Client: The target is a bacterial THUMP domain-containing protein: MKDWNVVVTSYMHQEKRLLQELRGLGEFQPTGFRAVLIGQVHDIVEFLEILRERCEKKPFLPELLSSVVPIRKVFPFTLDNLMARLQEEALALGPEIGDRAFYVRMQRRGHKGELSSQEVEQALDQFLKEELSGRGQKCHIDFVAPEAIVVVETVHNQCGLGLVTRELKERYPFIKIK

The starting minibinder is: DDDDEDVNETYEERHYRYYGFGALQELLQSEKYAGNPAIKALKEKLQGNEPKTKQERKELVKYMKKTGAIEVWSEAQQ

Predicted starting complex, target first:
């Protein structure tokens, strides 16, 4: 799967049951990381709405489903090119970030000991703040009360990039970013 | 999971990691905030000494959160 647009996590040992509940909503597969699924859905907003309704109707589903992270773009990467690719792709989110308080949150899956999420977060936070300010945007970094979060989700050698606004998190409680 | 990183990092610790000790030092030397009680207390506590270990940085951040210095620092960076 090269162009997934959602990361879905289950609670411990619930991956197979969650996969069964996601059938017909898109193509979902295990990642090899415990409790982590990737998916390709036709329409992310429609998917989020259906999932919200199902969680209301099926009390067991919230017991399987830990988090959902929507993804805008997926690209293959190497350790040498990751930052350059992230800077390019994240800068395209600049107009949507607008004047919002924001920060970058990375979940690293793969490259243990070789790739630091804190170093990537630091570098991308600084890059976006500097570049967007230089373009006249009045955005700023805020870790406590962000209006938007630039999400970075790696799965082996694939990097997913997305934008999660405060409004999106309020409408969909299963969208959880640390 | 990344075992080399602090999975329990607080938002205040993330703030410190982003701005760094240099920015904090500038805050402590600022005339604008010189009269602030939390800044006075922090200046006296640190005596210009930068925390050298991860644990010392965590303890400093915890102190700043408790005294309100972290909020003053956040305001100064806007």
């Amino acid at each position: 799967m090269k162009d997934w647009n959602v990361v879905v996590t289950s609670y411990m040992h619930q991956e197979k049951r969650l996969l069964q509940e996601l059938r017909g909503l898109g193509e979902f597969q295990p990642t090899g990381f415990r409790a982590v699924l990737i998916g390709q859905v036709h329409d992310i907003v429609e998917f989020l709405e259906i999932l919200r309704e199902r969680c209301e109707k099926k009390p067991f589903l919230p017991e399987l489903l830990s988090s959902v992270v929507p993804i805008r773009k997926v690209f293959p990467f190497t350790l040498d090119n990751l930052m350059a690719r992230l800077q390019e792709e994240a800068l395209a989110l600049g107009p949507e970030i607008g004047d919002r308080a924001f920060y970058v949150r990375m979940q690293r899956r793969g490259h243990k000991g070789e790739l630091s999420s804190q170093e990537v977060e630091q570098a991308l936070d600084q890059f976006l703040k500097e570049e967007l300010s230089g373009r006249g945007q009045k955005c700023h970094i805020d870790f406590v009360a962000p209006e938007a979060i630039v999400v970075v989700e790696t799965v082996h050698n694939q990097c997913g990039l997305g934008l999660v606004t405060r409004e999106l998190k309020e409408r969909y409680p299963f969208i959880k970013i640390k | 999971d990344d075992d080399d990183e602090d999975v329990n990092e607080t938002y205040e610790e993330r703030h410190y990691r982003y701005y760094g000790f240099g920015a904090l030092q500038e805050l402590l030397q600022s005339e604008k905030y010189a009269g602030n009680p939390a800044i006075k207390a922090l200046k006296e506590k640190l005596q210009g000494n930068e925390p050298k270990t991860k644990q010392e940085r965590k303890e400093l951040v915890k102190y700043m959160k408790k005294t309100g210095a972290i909020e003053v620092w956040s305001e100064a960076q806007q």

Consultant: All structures and outcomes here are computed predictions, and none has been checked by experiment.

Client: The binder's loop residue D3 grazes target K112. Does the D3E variant gain or lose affinity?

Consultant: Neither; predicted affinity is about the same. The longer glutamate only brushes target R108 and K112, so its reach seems to add little. The start remains the running best.

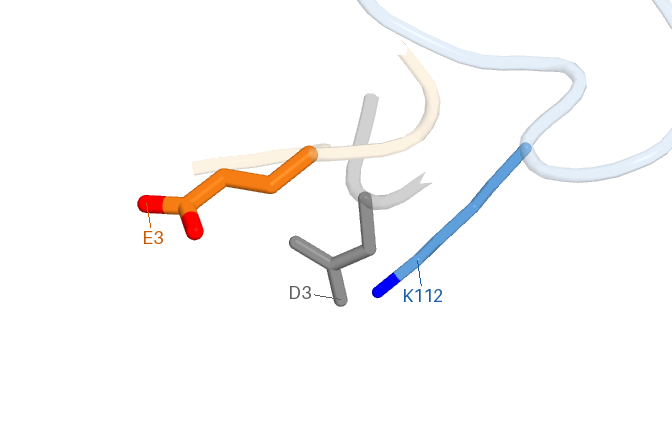
D3E near target K112, with the old side chain gray, the new one orange and target residues blue. Each close-up shows one of several predicted models, with close polar atoms joined by dashes; only those that persist from model to model count as bonds in the text.

Client: In that loop, E5 hydrogen-bonds to target S116, S117 and the backbone of S117 and Q118. E5D would impair recognition. True?

Consultant: Not true; modelled recognition stays steady. Aspartate keeps the bonds to target S116 and the Q118 backbone, which apparently suffices. The replacement is not kept.

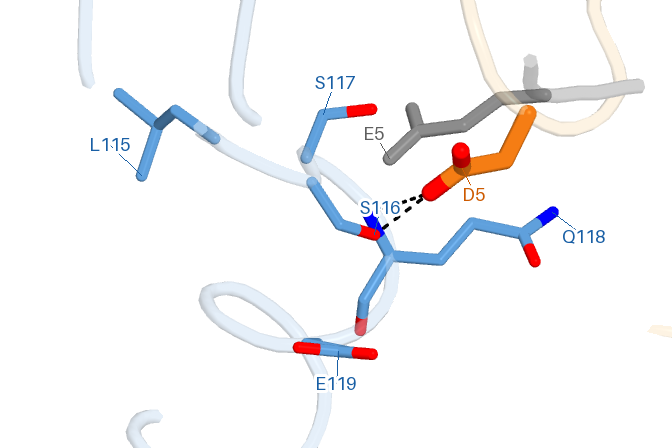
E5D beside target S116, S117 and Q118.

Client: Binder loop residue D6 only skims target Q118. Is the D6N variant a weaker or stronger partner?

Consultant: Stronger, by prediction, and it becomes the running best. Asparagine hydrogen-bonds to target S117, E121 and the M106 backbone, while its own backbone bonds to R105. A neutral amide that donates hydrogen bonds probably suits acidic E121 better than another acid does.

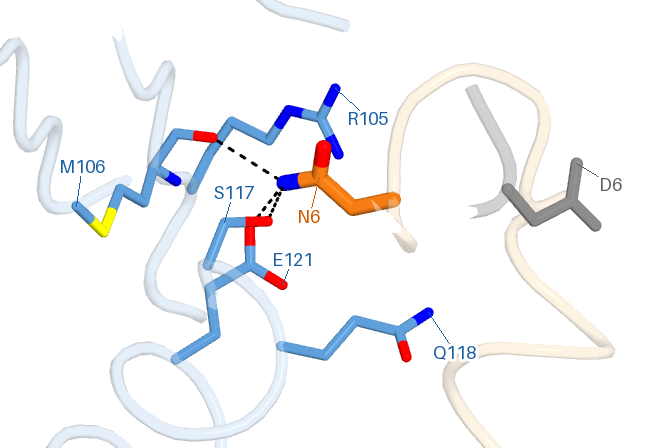
D6N near target R105, M106, S117 and E121, with the old binder laid onto the new pose.

Client: True or false: N6M, replacing that hydrogen-bonded asparagine, changes binding very little.

Consultant: False; predicted binding deteriorates sharply. No reliable bound arrangement emerges, plausibly because methionine cannot supply the amide's hydrogen bonds. N6 stays.

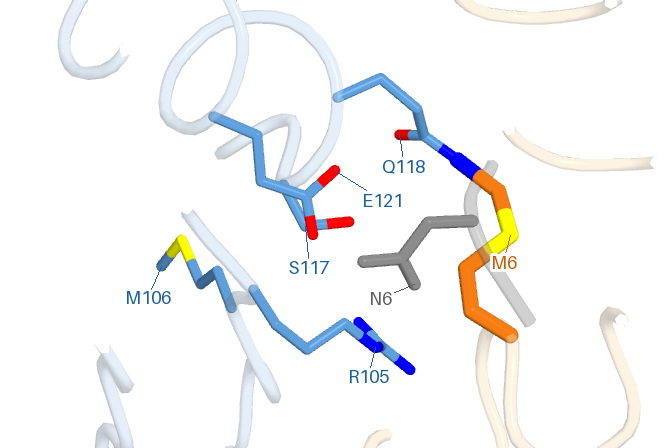
N6M among target R105, M106, S117 and E121.

Client: In the running best, binder D3 forms a salt bridge with target R108. Does D3Y gain or lose affinity?

Consultant: Neither, as modelled, so D3 stays. Tyrosine bonds to the target's R34 backbone, and its own backbone bonds to R108, perhaps offsetting the lost salt bridge.

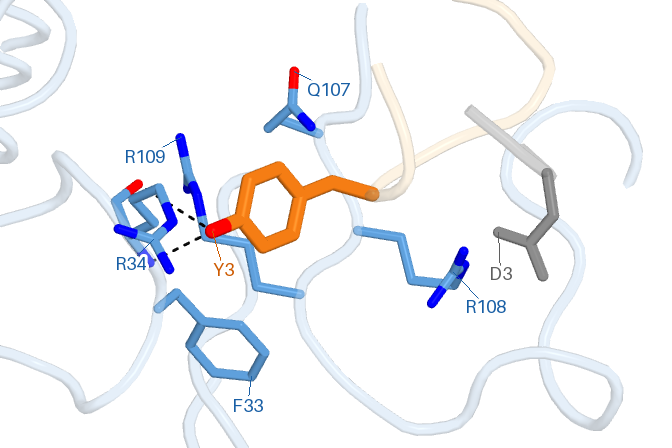
D3Y near target R34 and R108, with the old binder laid onto the new pose.

Client: Binder E5 now rests against target S116 and Q118, hydrogen-bonding to both. E5T would impair recognition. True?

Consultant: True, predicted recognition suffers, and E5 stays. Threonine makes no lasting contact, and binder N6 loses its hold on target R105 and M106. Position 5 may help place its neighbour.

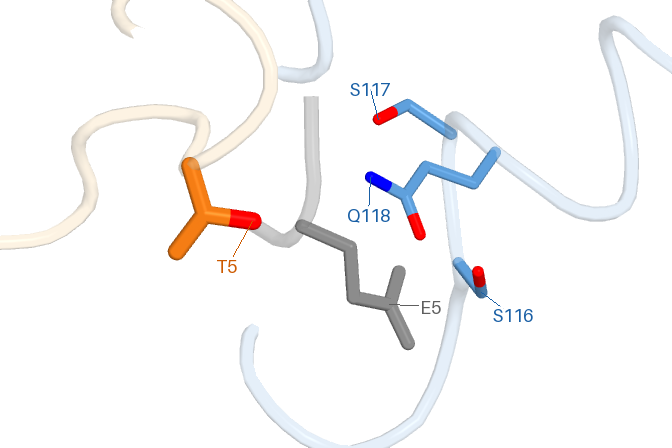
E5T beside target S116, S117 and Q118.

Client: With N6 present and E5 still against target S116 and Q118, does E5D make a weaker or stronger partner?

Consultant: Stronger, the predictions suggest, and it joins the running best. Aspartate keeps those contacts and adds bonds to the backbone of target S117 and Q118. A helix begins there, and its exposed backbone NH groups should welcome a short acid. Since this replacement was neutral earlier, its benefit seems to depend on N6.

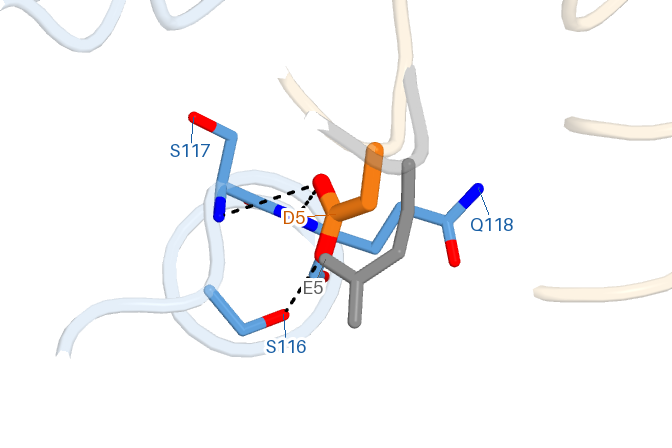
E5D with target S116, S117 and Q118.

Client: Binder loop residue D4 forms a salt bridge with target R108 and hydrogen-bonds to its backbone and to S117. True or false: D4L changes binding very little.

Consultant: False; computed binding is far poorer, so D4 stays. Leucine finds no stable contact, the binder shifts, and its D5 lets go of target S116. The aspartate's polar bonds probably anchor the loop.

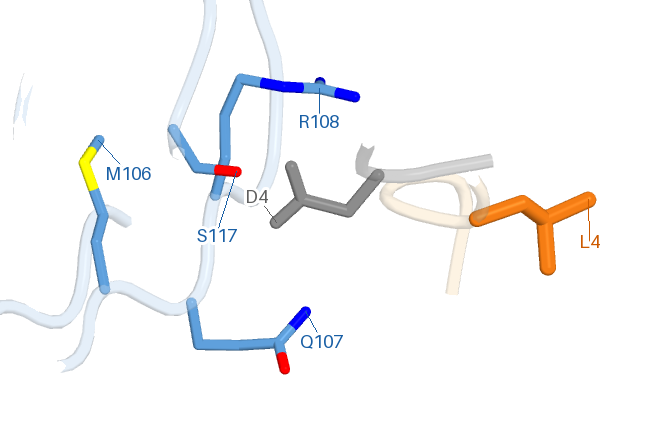
D4L near target R108 and S117.

Client: E71, in the binder's fifth helix, has no lasting target contact. Does E71K gain or lose affinity?

Consultant: Neither; expected affinity holds. Lysine also stays off the target, which likely explains why reversing the charge matters so little. E71 stays.

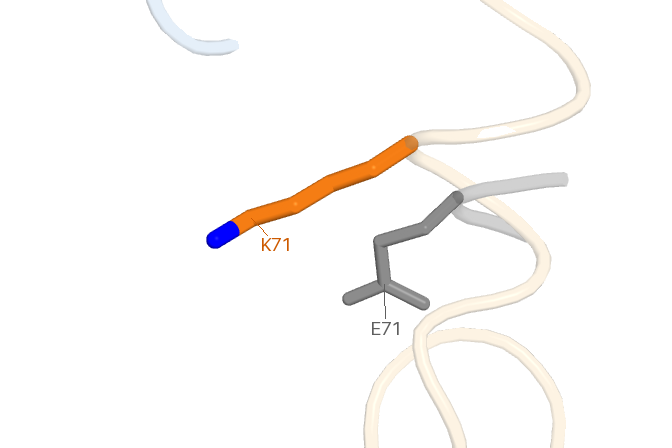
E71K, with no target residue close enough to draw.

Client: Binder D5 bonds to target S116 and the backbone of S117 and Q118. D5Q would impair recognition. True?

Consultant: True, according to the predictions, so D5 stays. Glutamine retains contact only with target Q118, and binder D4 loses its bond to the target's R108 backbone. A longer, neutral side chain seems less suited to capping this helix.

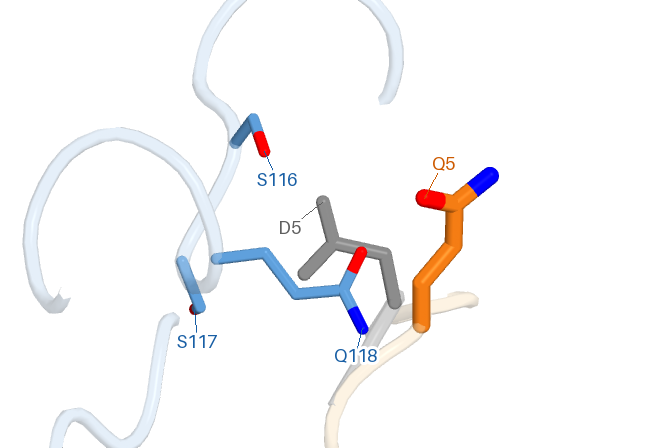
D5Q beside target S116, S117 and Q118.

Client: Binder loop residue E9 hydrogen-bonds to target Q118 but lies near the like-charged E121. Is the E9M variant a weaker or stronger partner?

Consultant: Much weaker, as modelled, and E9 stays. Methionine hardly reaches target Q118, the binder shifts, and its D4 loses contacts with target R108. The hydrogen bond may matter more than relief from repulsion.

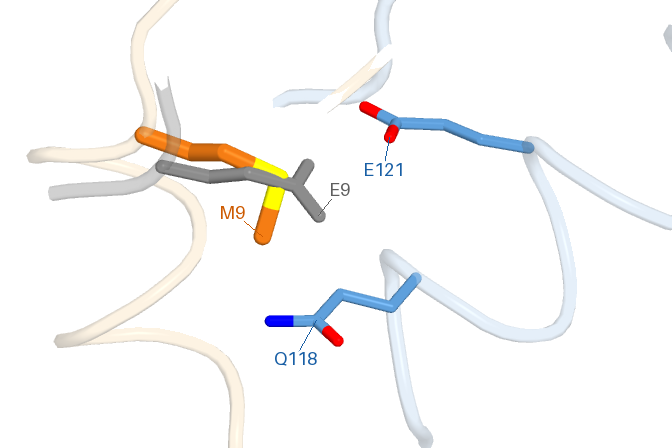
E9M near target Q118 and E121.

Client: Back to binder D5, against target S116, S117 and Q118. True or false: D5H changes binding very little.

Consultant: False; predicted binding falls steeply. Histidine turns to target R105 and E121, while binder N6 loses R105. It apparently abandons the helix cap and intrudes on its neighbour's site. D5 stays.

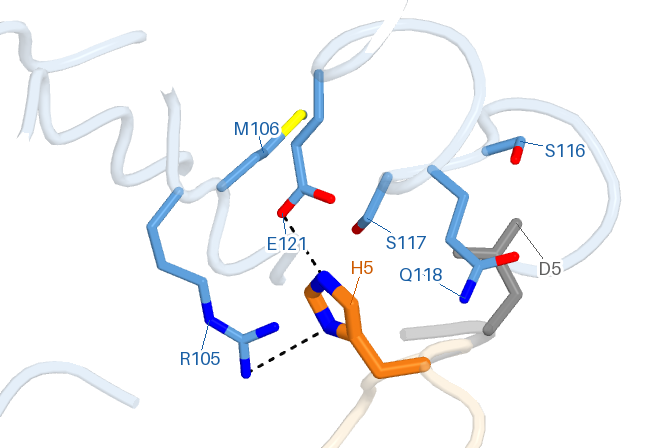
D5H among target R105, S116, Q118 and E121.

Client: Does D5K, replacing the same helix-capping aspartate, gain or lose affinity?

Consultant: It loses a great deal of predicted affinity and is set aside. The binder cannot be placed with confidence, so there are no contacts to interpret, though a positive charge would generally suit the start of a helix poorly.

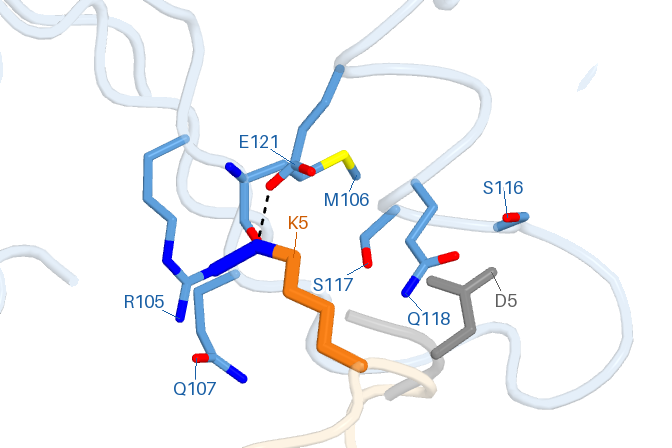
D5K near target R105, S116, S117 and Q118.

Client: Binder D4 holds target R108 and S117. D4A would impair recognition. True?

Consultant: True, modelled recognition is severely impaired. The binder sits differently, with alanine against target F33 and R109. Small and large nonpolar replacements both fare badly, which points to the missing carboxylate more than to size. D4 stays.

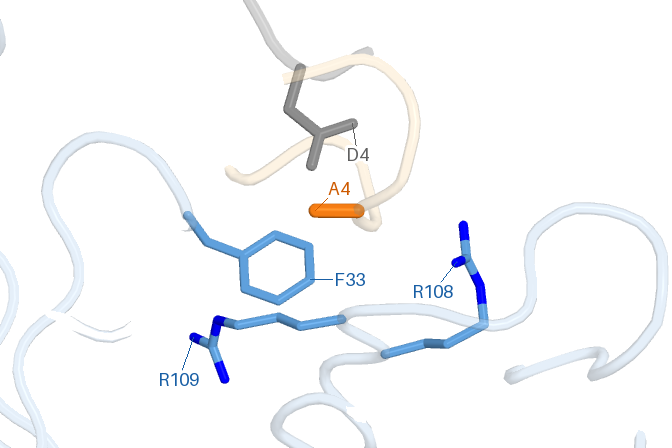
D4A near target F33, R108 and R109, with the old binder laid onto the new pose.

Client: Y11, in the binder's first helix, leans on target F143. Is the Y11A variant a weaker or stronger partner?

Consultant: Stronger, by prediction, and it becomes the running best. Alanine nestles against target F143 and V144, and binder E12 now reaches V144 too. Removing the bulky ring may let the helix settle more snugly on this hydrophobic patch.

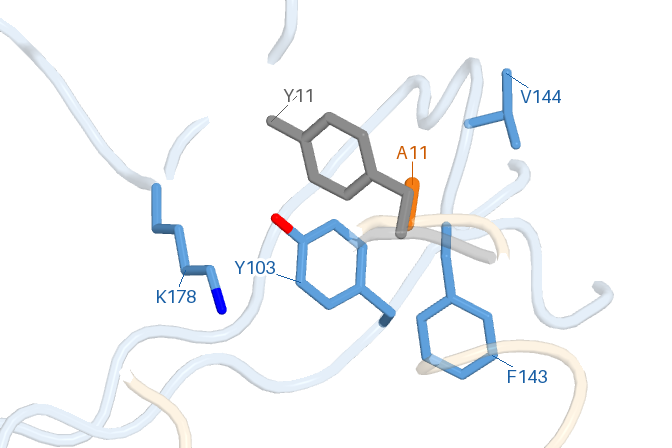
Y11A beside target F143 and V144.

Client: On that helix, R17 forms a salt bridge with target E121 and hydrogen-bonds to the Q118 backbone and to Q122. True or false: R17N changes binding very little.

Consultant: False; computed binding deteriorates greatly, so R17 stays. Asparagine keeps only the bond from its backbone to target Q122, and binder E9, E12 and Y18 also lose contacts. Arginine's reach and charge probably steady this whole stretch.

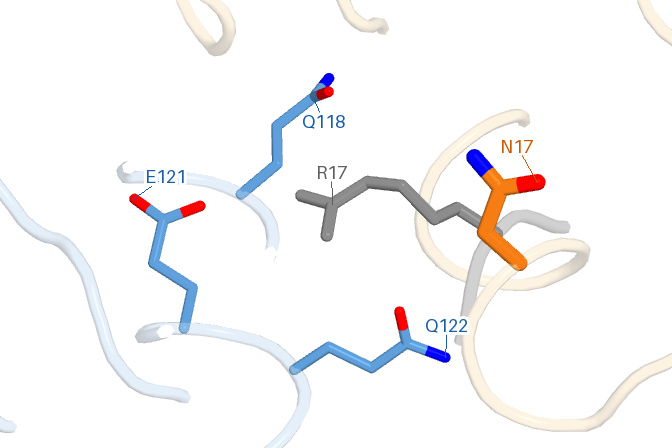
R17N near target Q118, E121 and Q122.

Client: Binder N6 now lies against target R105 and S117 and bonds to E121 and the M106 backbone. Does N6S gain or lose affinity?

Consultant: It loses predicted affinity, and N6 stays. Serine bonds to target R105 and S117 but seems too short to bridge M106 and E121. Binder D3 and D4 also lose their salt bridges.

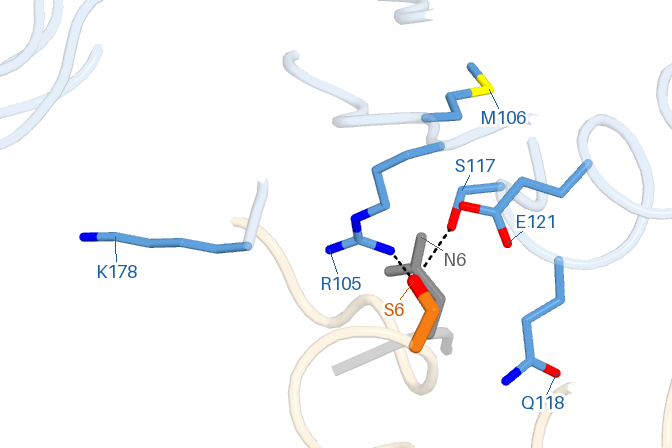
N6S among target R105, M106, S117 and E121.

Client: Which variant ranks best overall?

Consultant: The one combining E5D, D6N and Y11A, which has a confidently modelled interface and is predicted to bind far better than the start: DDDDDNVNETAEERHYRYYGFGALQELLQSEKYAGNPAIKALKEKLQGNEPKTKQERKELVKYMKKTGAIEVWSEAQQ

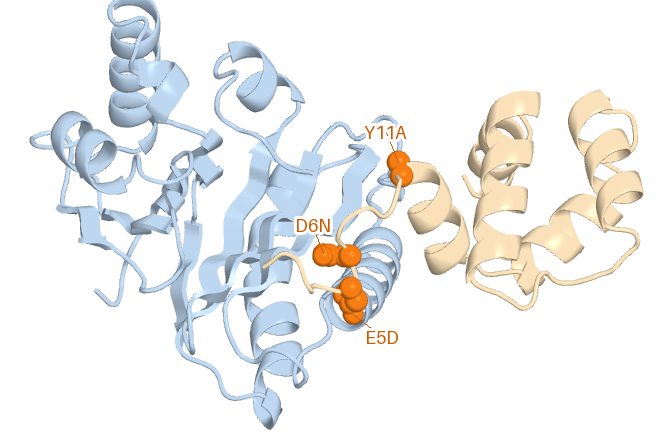
The final complex, with the target pale blue, the binder pale orange and side chains that differ from the start as orange spheres.

Client: What does this target want from a binder?

Consultant: The predictions favor a loop of short, polar side chains. Binder D4 pairs with target R108, D5 caps the target helix beginning at S117, and N6 links the target's M106 backbone to E121. Just beyond, binder E9 supplies a hydrogen bond to target Q118.

On the binder's first helix, they favor small alanine at position 11 against target F143 and V144, and long, positive R17 against target E121. Binder R14 forms salt bridges with target E121 and D125, and binder Y18 covers target I141 and F143, though no variant tests either.

Binder positions 3 and 71 tolerate the replacements tried. The predictions argue against nonpolar side chains at 4, 6 and 9, giving up the acid at 5, shortening 6 to serine, and putting a short, neutral residue at 17.